# Side chains at the interface of an Hpt minibinder

The target was an Hpt protein from Alphaproteobacteria.

Target sequence: MIQDQTEAPKVDVAHLRRMAMDDDALMAEVLAIFRNQGEQWQKLLDPEVTTPDWLVAAHTIKGSSVSIGAWELAQICGAAENAAQTRMLSRDEKYIYREEIMQAFDQALQEVAKIEHQLAIKSLKS

Starting binder: MSEDEKTLERIRERAKGDDPVSQFFAADLLVLEAIRKKHGEGEAYQEFMKAVVRVGKKILENE

A model of the two together, with the target as the first chain:
């Protein structure tokens, strides 16, 4: 449903900048690492592993999201983490949570791409 | 021990905290291990490991 005409950015640039100590090159490198981490997330959230092992993956992806200021992705990972902490998840439940996490990751990557573009333009003007 | 391996060891120790930097490093290490298990320590592993080491060194030196 469309109830929000404008959305907050999926990545909190002020937080990212603080983590990267106001270093534009470091920001770009952190974002590149974040993108590369994501290539493994679907495999790490393997529905076939035990819930405790799956929990470790969800917790870790939440932490990475928090580290760069991807708060909505972190919230979605946190919901998956909470579910895995309170009960044994079925294989289907792990699939559903993984799908939600990967959708939120794709949205965060759209914002990452915008930030990477802005940083590249800025480096050309300096 | 290579300079990269020394830096990775510092990253592993730093990853034990609960702050944003620790959370970032913990994710890097989990992903690096996933790459190693599936593809070994070839080009993909080396490229990601070197990026993690480069970023990690800058963060660790400026804390």
């Amino acid at each position: 449903m469309i109830q929000d005409q404008t959305e907050a950015p999926k990545v909190d640039v002020a937080h990212l900048r603080r983590m990267a100590m106001d270093d534009d090159a470091l920001m770009a490198e952190v974002l590149a690492i974040f993108r590369n981490q994501g290539e493994q997330w679907q495999k790490l959230l393997d529905p076939e592993v035990t819930t405790p092992d799956w929990l470790v993956a969800a917790h870790t992806i939440k932490g990475s999201s928090v580290s760069i200021g991807a708060w909505e992705l972190a919230q979605i990972c946190g919901a998956a983490e909470n579910a895995a902490q309170t009960r044994m998840l079925s294989r289907d439940e792990k699939y559903i949570y993984r799908e939600e996490i990967m959708q939120a990751f794709d949205q965060a990557l759209q914002e990452v791409a915008k930030i990477e573009h802005q940083l590249a333009i800025k480096s050309l003007k300096s | 021990m290579s300079e990269d391996e020394k830096t990775l060891e510092r990253i592993r120790e730093r990853a034990k905290g609960d702050d944003p930097v620790s959370q970032f490093f913990a994710a890097d290490l989990l992903v690096l291990e996933a790459i190693r298990k599936k593809h070994g320590e070839g080009e993909a592993y080396q490229e990601f490991m070197k990026a993690v080491v480069r970023v990690g060194k800058k963060i660790l030196e400026n804390e």

All the structures and outcomes here were computed, and none was measured in an experiment.

## Binder helix 2, near target Gly63 and Gln37

The first mutant was Q23T, in helix 2, where the binder's Gln23 lay against target Gly63. It was predicted to bind much more weakly than the starting design. Threonine kept Gly63 and added target Ser67, but binder Val31 lost target Gln37. A short, beta-branched side chain may have suited this helical site poorly.

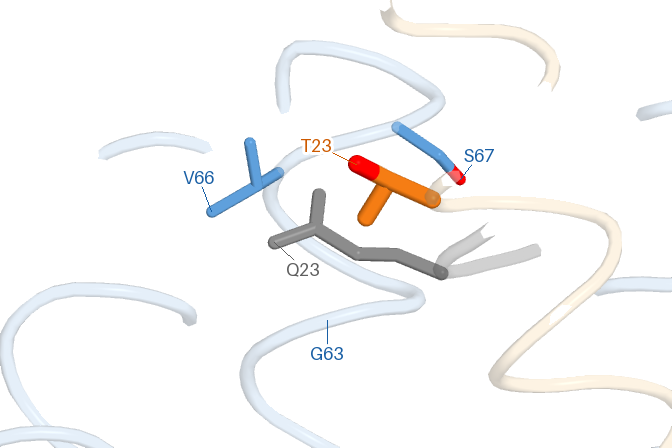
Q23T beside target Gly63, Val66 and Ser67, with the old side chain in gray, the new one in orange and target residues in blue. Each close-up shows one of several predicted models, with close polar atoms joined by dashes; the text follows the consensus of the predictions, so the two can differ.

Next came Q23F/K38M/R54K. Besides Gln23, it replaced binder Lys38, which grazed target Lys43, and Arg54 in helix 3, which formed a salt bridge with target Glu29. This mutant ranked better and became the working design. Phe23 covered target Gly63 and Val66, Met38 rested against Lys43, and Lys54 kept the bridge. Glycine leaves room for a ring, and methionine removed a like charge near Lys43, so either could have helped, but no substitution was tested alone.

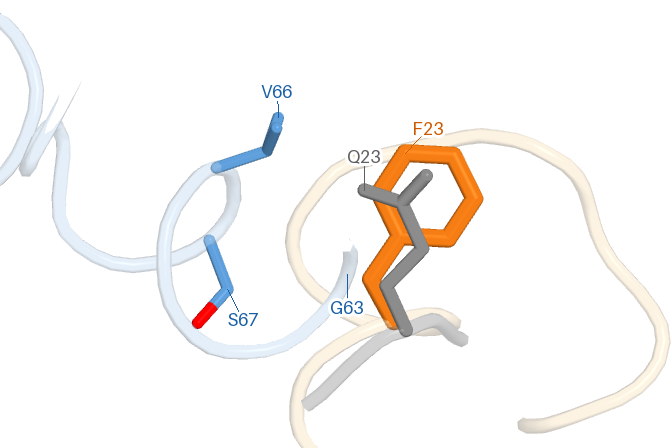
Q23F with target Gly63, Val66 and Ser67.

D28T altered binder Asp28, which was hydrogen-bonded to target Gln37. The substitution was predicted to be deleterious. Threonine kept the bond and touched target Ile33, while binder Ala34 lost target Leu44 and binder Ala51 lost Ile33. A hydrogen bond alone was apparently not enough, and aspartate's shape or charge may have mattered too.

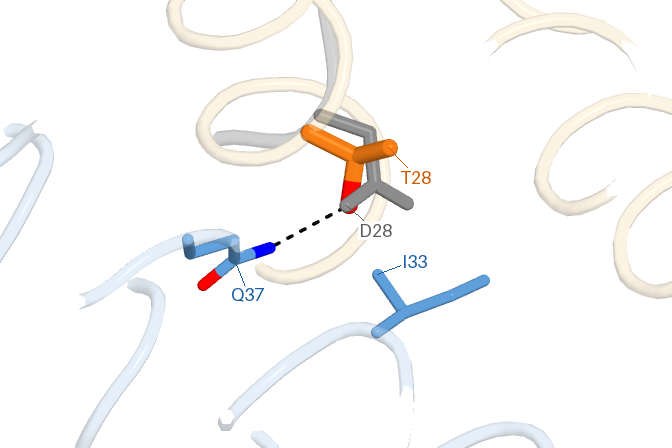
D28T with target Ile33 and Gln37.

## The target helix from Ile33 to Glu39

In helix 3, binder Phe48 sat on target Ile33 and Asn36. The F48S mutant was expected to be a far weaker binder. Serine only brushed Asn36, and although binder Phe24 gained target Ser67, packing was lost at target Glu29, Ile33 and Gln40. The ring had probably both covered Ile33 and steadied its neighbors.

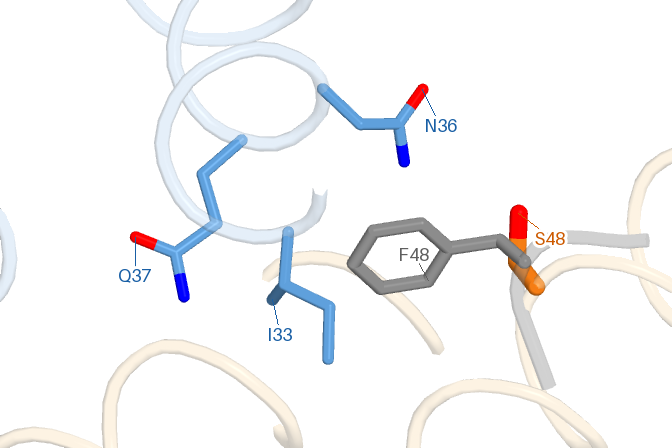
F48S with target Ile33, Asn36 and Gln37.

F48E put a longer, charged side chain in place of the same ring. It ranked far worse than the working design. Glutamate also made only a glancing contact with Asn36, and binder Ala51 again lost Ile33. Neither polar replacement reached that isoleucine, which suggested a need for hydrophobic bulk.

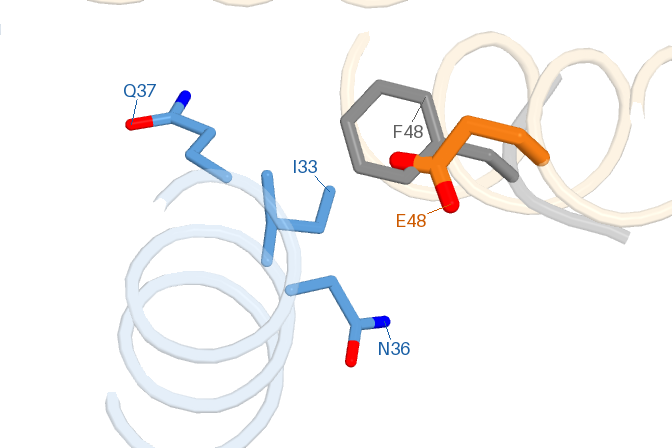
F48E with target Ile33, Asn36 and Gln37.

D28E lengthened the binder's hydrogen-bond partner for target Gln37 by one carbon. The mutant was predicted to bind much more weakly. It could not be placed reliably on the target, so its contacts were unknown. Since the charge was unchanged, this result and the threonine one pointed toward a requirement for aspartate's particular geometry.

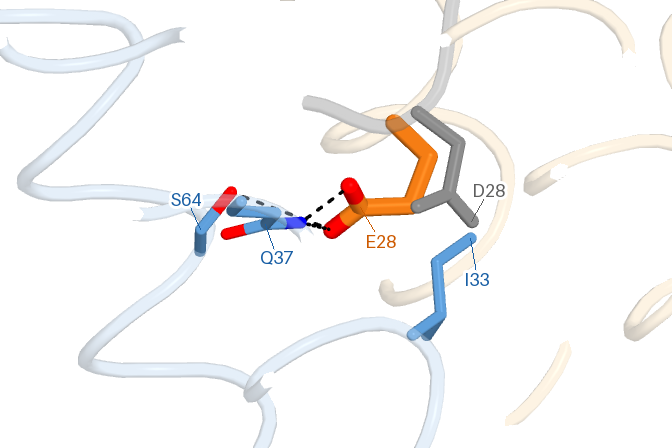
D28E with target Ile33, Gln37 and Ser64.

A44E changed binder Ala44, a helix 3 residue with no consistent target contact. The substitution was predicted to be beneficial and joined the working design. Glu44 lay close to target Glu39, a pairing that would ordinarily repel, and distant binder Pro20 gained target Ser67. These contacts did not readily explain the improvement.

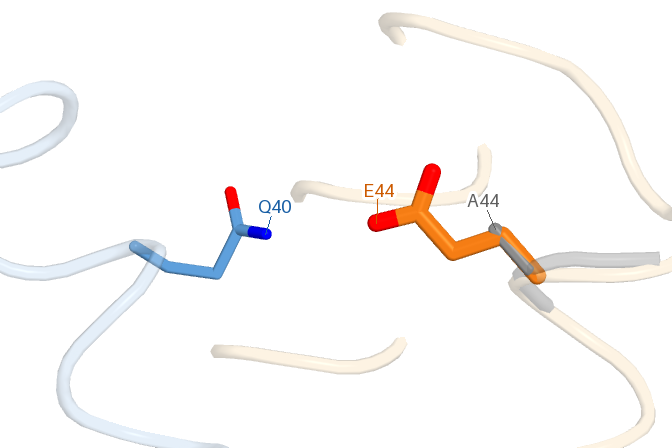
A44E with target Gln40.

## The face of binder helix 2

Binder Ala26 only skimmed target Thr60, and A26M enlarged it. This mutant ranked worse. Methionine found no lasting partner, while binder Pro20, Leu30 and Val52 lost target Ser67, Leu44 and Ile33, respectively. The extra bulk may have shifted the binder without burying anything in return.

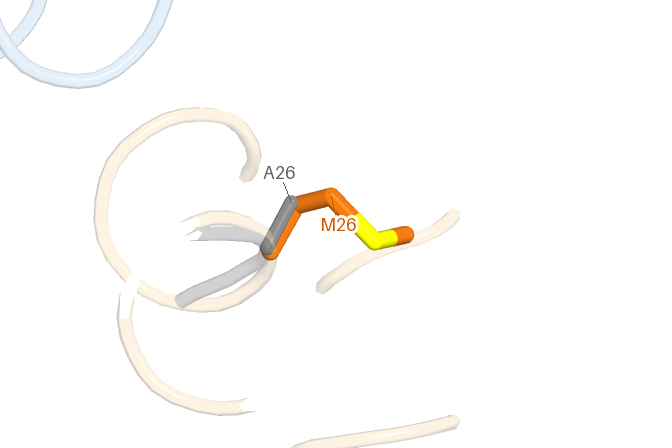
A26M, with no target residue near enough to be drawn.

I35H replaced binder Ile35, which leaned on target Gln40. The result was expected to be a weaker binder. Histidine hardly reached Gln40, and binder Val52 lost target Ile33, though binder Phe24 gained target Ser67. A flat, polar ring probably fitted glutamine's carbon chain less well than isoleucine had.

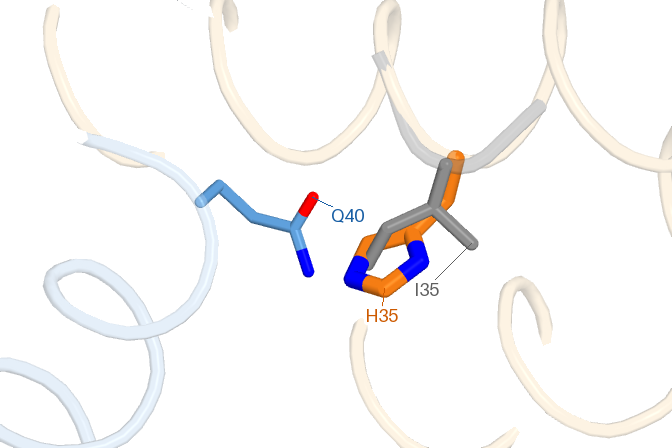
I35H with target Gln40.

A27V added two methyl groups to binder Ala27, which nestled against target Ser64. It was predicted to be strongly deleterious. Valine kept Ser64 and reached target Gln37, but binder Phe23, Val31 and Met38 lost target Val66, Trp41 and Lys43, respectively. Losses on both sides suggested that valine had wedged the helices apart where only a small residue fitted.

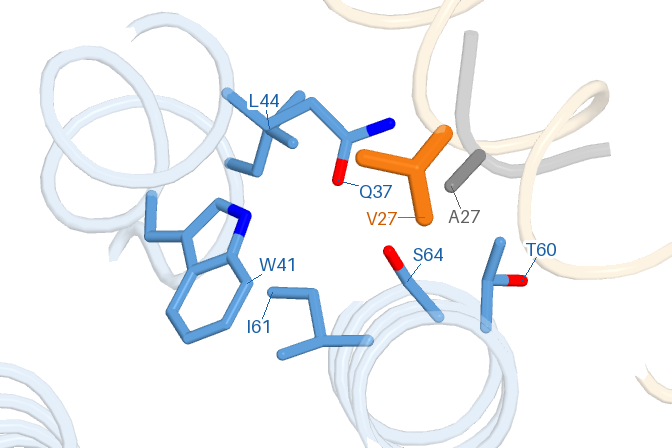
A27V among target Gln37, Trp41, Leu44, Thr60, Ile61 and Ser64.

## Binder helix 3, at target Leu26 and Glu29

F23D/K54R/K58H changed three binder residues. Phe23 had covered target Gly63 and Val66, Lys54 had touched target Glu29, and Lys58 had lain across target Leu26 while forming a salt bridge with Glu29. The mutant ranked far worse. Binder Asp23 touched only target Ser67, Arg54 bridged to Glu29, and His58 kept Leu26 but not Glu29. Other contacts rearranged, including a new salt bridge from binder Glu44 to target Lys43. Losing the ring or the Lys58 bridge could have been costly, but the effects could not be separated.

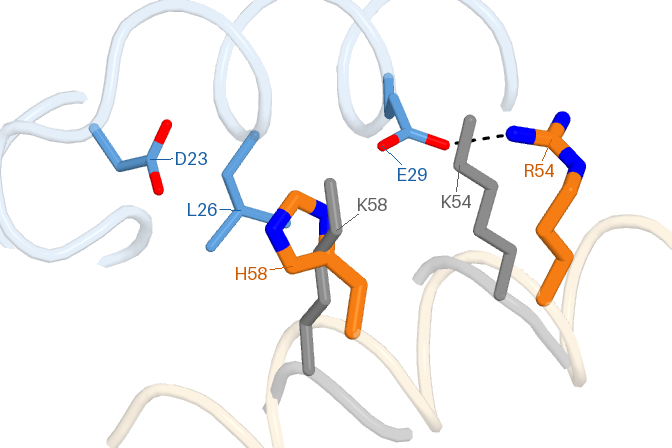
K58H and K54R with target Asp23, Leu26 and Glu29.

K58A then probed binder Lys58 alone, trimming the side chain that spanned target Leu26 and Glu29. It was predicted to bind far more weakly. Alanine had no salt bridge and scarcely met Leu26, and binder Leu30 and Val52 also lost packing. Lysine probably did two jobs, with its carbon chain on the leucine and its charge at the glutamate.

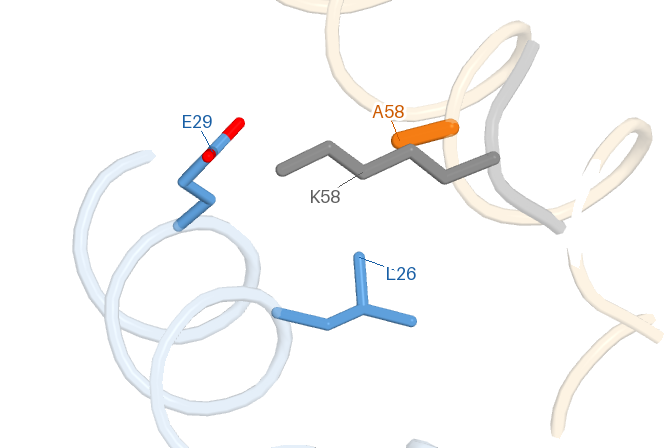
K58A with target Leu26 and Glu29.

## Binder helix 2, from target Lys43 to Met19

I35S put a small polar residue where binder Ile35 met target Gln40. This mutant was expected to be a much weaker binder. Serine made no stable target contact, and binder Ala51 and Val52 both came away from target Ile33. With the histidine result, this suggested that the position needed nonpolar bulk and tolerated shortening especially badly.

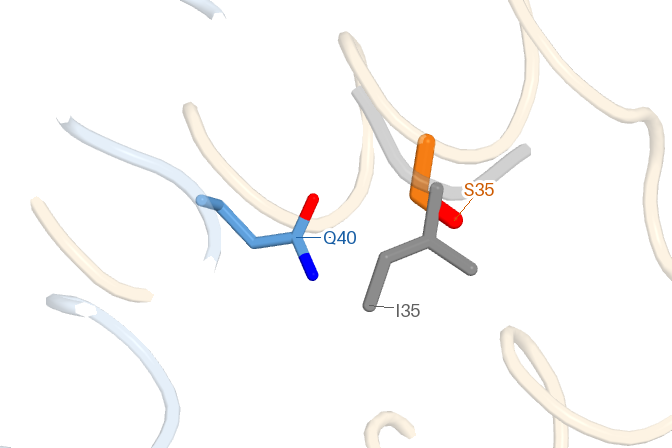
I35S with target Gln40.

M38D placed a negative charge where binder Met38 rested against target Lys43. The mutant was predicted to bind more tightly and became the working design. Aspartate kept that contact and added a salt bridge, the likely source of the gain. The position had now gone from a like charge, through a neutral residue, to a complementary charge.

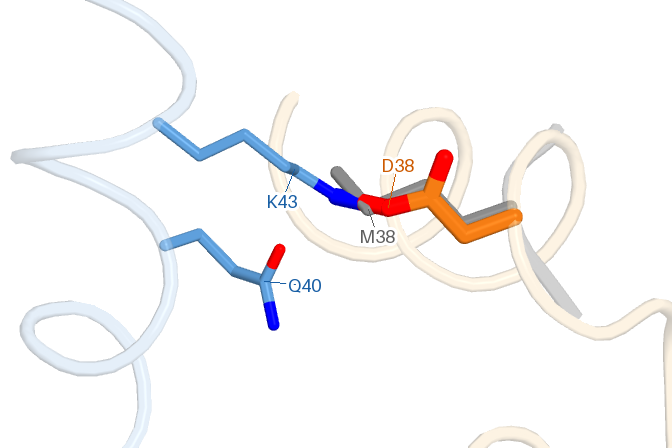
M38D with target Gln40 and Lys43.

L30S/V31Q/A34Y reworked a nonpolar stretch of the binder. Leu30 had contacted target Leu44 and Thr60, Val31 had met target Gln37, Gln40 and Trp41, and Ala34 had touched Leu44. The combination was predicted to be strongly deleterious. Ser30 only grazed Thr60, Gln31 lost Trp41, and Tyr34 stayed on Leu44. Packing also disappeared at binder Val21, Ile35 and Asp38. Poorer hydrophobic coverage was a plausible cause, though no single substitution could be blamed.

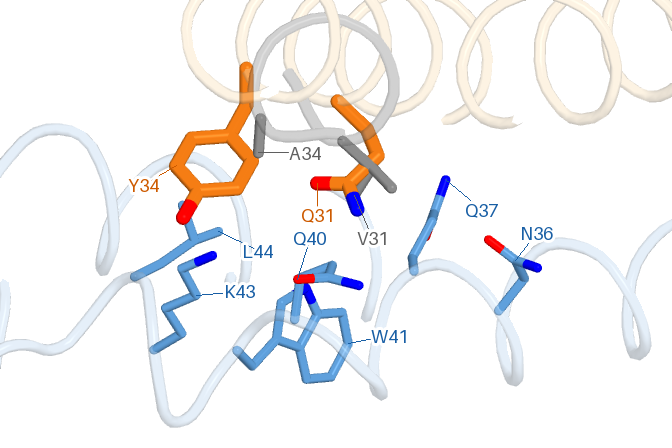
V31Q and A34Y with target Asn36, Gln37, Gln40, Trp41, Lys43 and Leu44.

F24K replaced binder Phe24, whose ring lay among target Met19, Val30 and Ile33. It ranked worse than the working design. Lysine made only light contact with those residues and target Ser67, and binder Asp38 and Val52 lost packing. A slender, charged side chain probably could not fill this hydrophobic patch as the ring had.

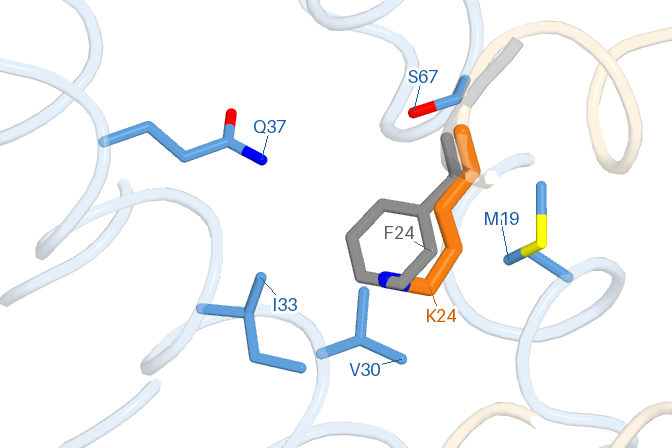
F24K with target Met19, Val30, Ile33, Gln37 and Ser67.

## What this target wants from a binder

The best design overall carried Q23F/K38D/A44E/R54K. It ranked far better than the start, and its interface was predicted with confidence.

Final binder: MSEDEKTLERIRERAKGDDPVSFFFAADLLVLEAIRKDHGEGEEYQEFMKAVVKVGKKILENE

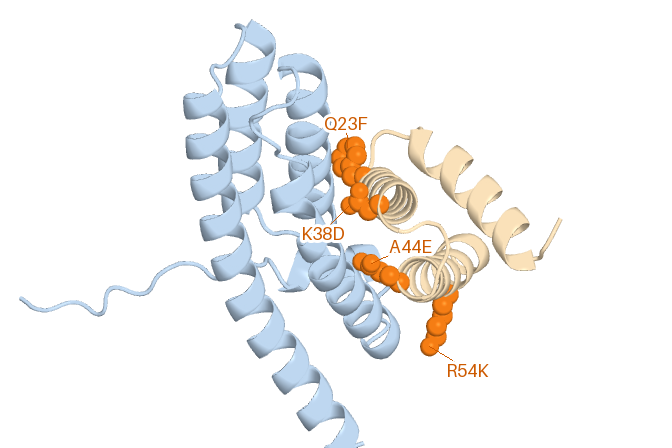
The whole final complex, with the target in pale blue, the binder in pale orange and the side chains that differ from the start as orange spheres.

The predictions favored a hydrophobic center, with binder Phe24 and Phe48 around target Ile33 and binder Ile35 against target Gln40. They also favored Phe23 over target Gly63 and Val66, and the nonpolar Leu30, Val31 and Ala34 near target Trp41 and Leu44, although that evidence came largely from combined substitutions. Binder positions 26 and 27 did better as alanine, and position 28 as aspartate facing target Gln37.

At the edges, the predictions favored complementary charges, with binder Asp38 at target Lys43 and binder Lys58 at target Glu29. Binder position 54 reached Glu29 as either lysine or arginine, and binder Glu44 was preferred for no clear reason.

The changes to avoid, by these predictions, were polar replacements for the hydrophobic anchors, added bulk at binder positions 26 and 27, a longer or branched replacement for Asp28, and shortening Lys58.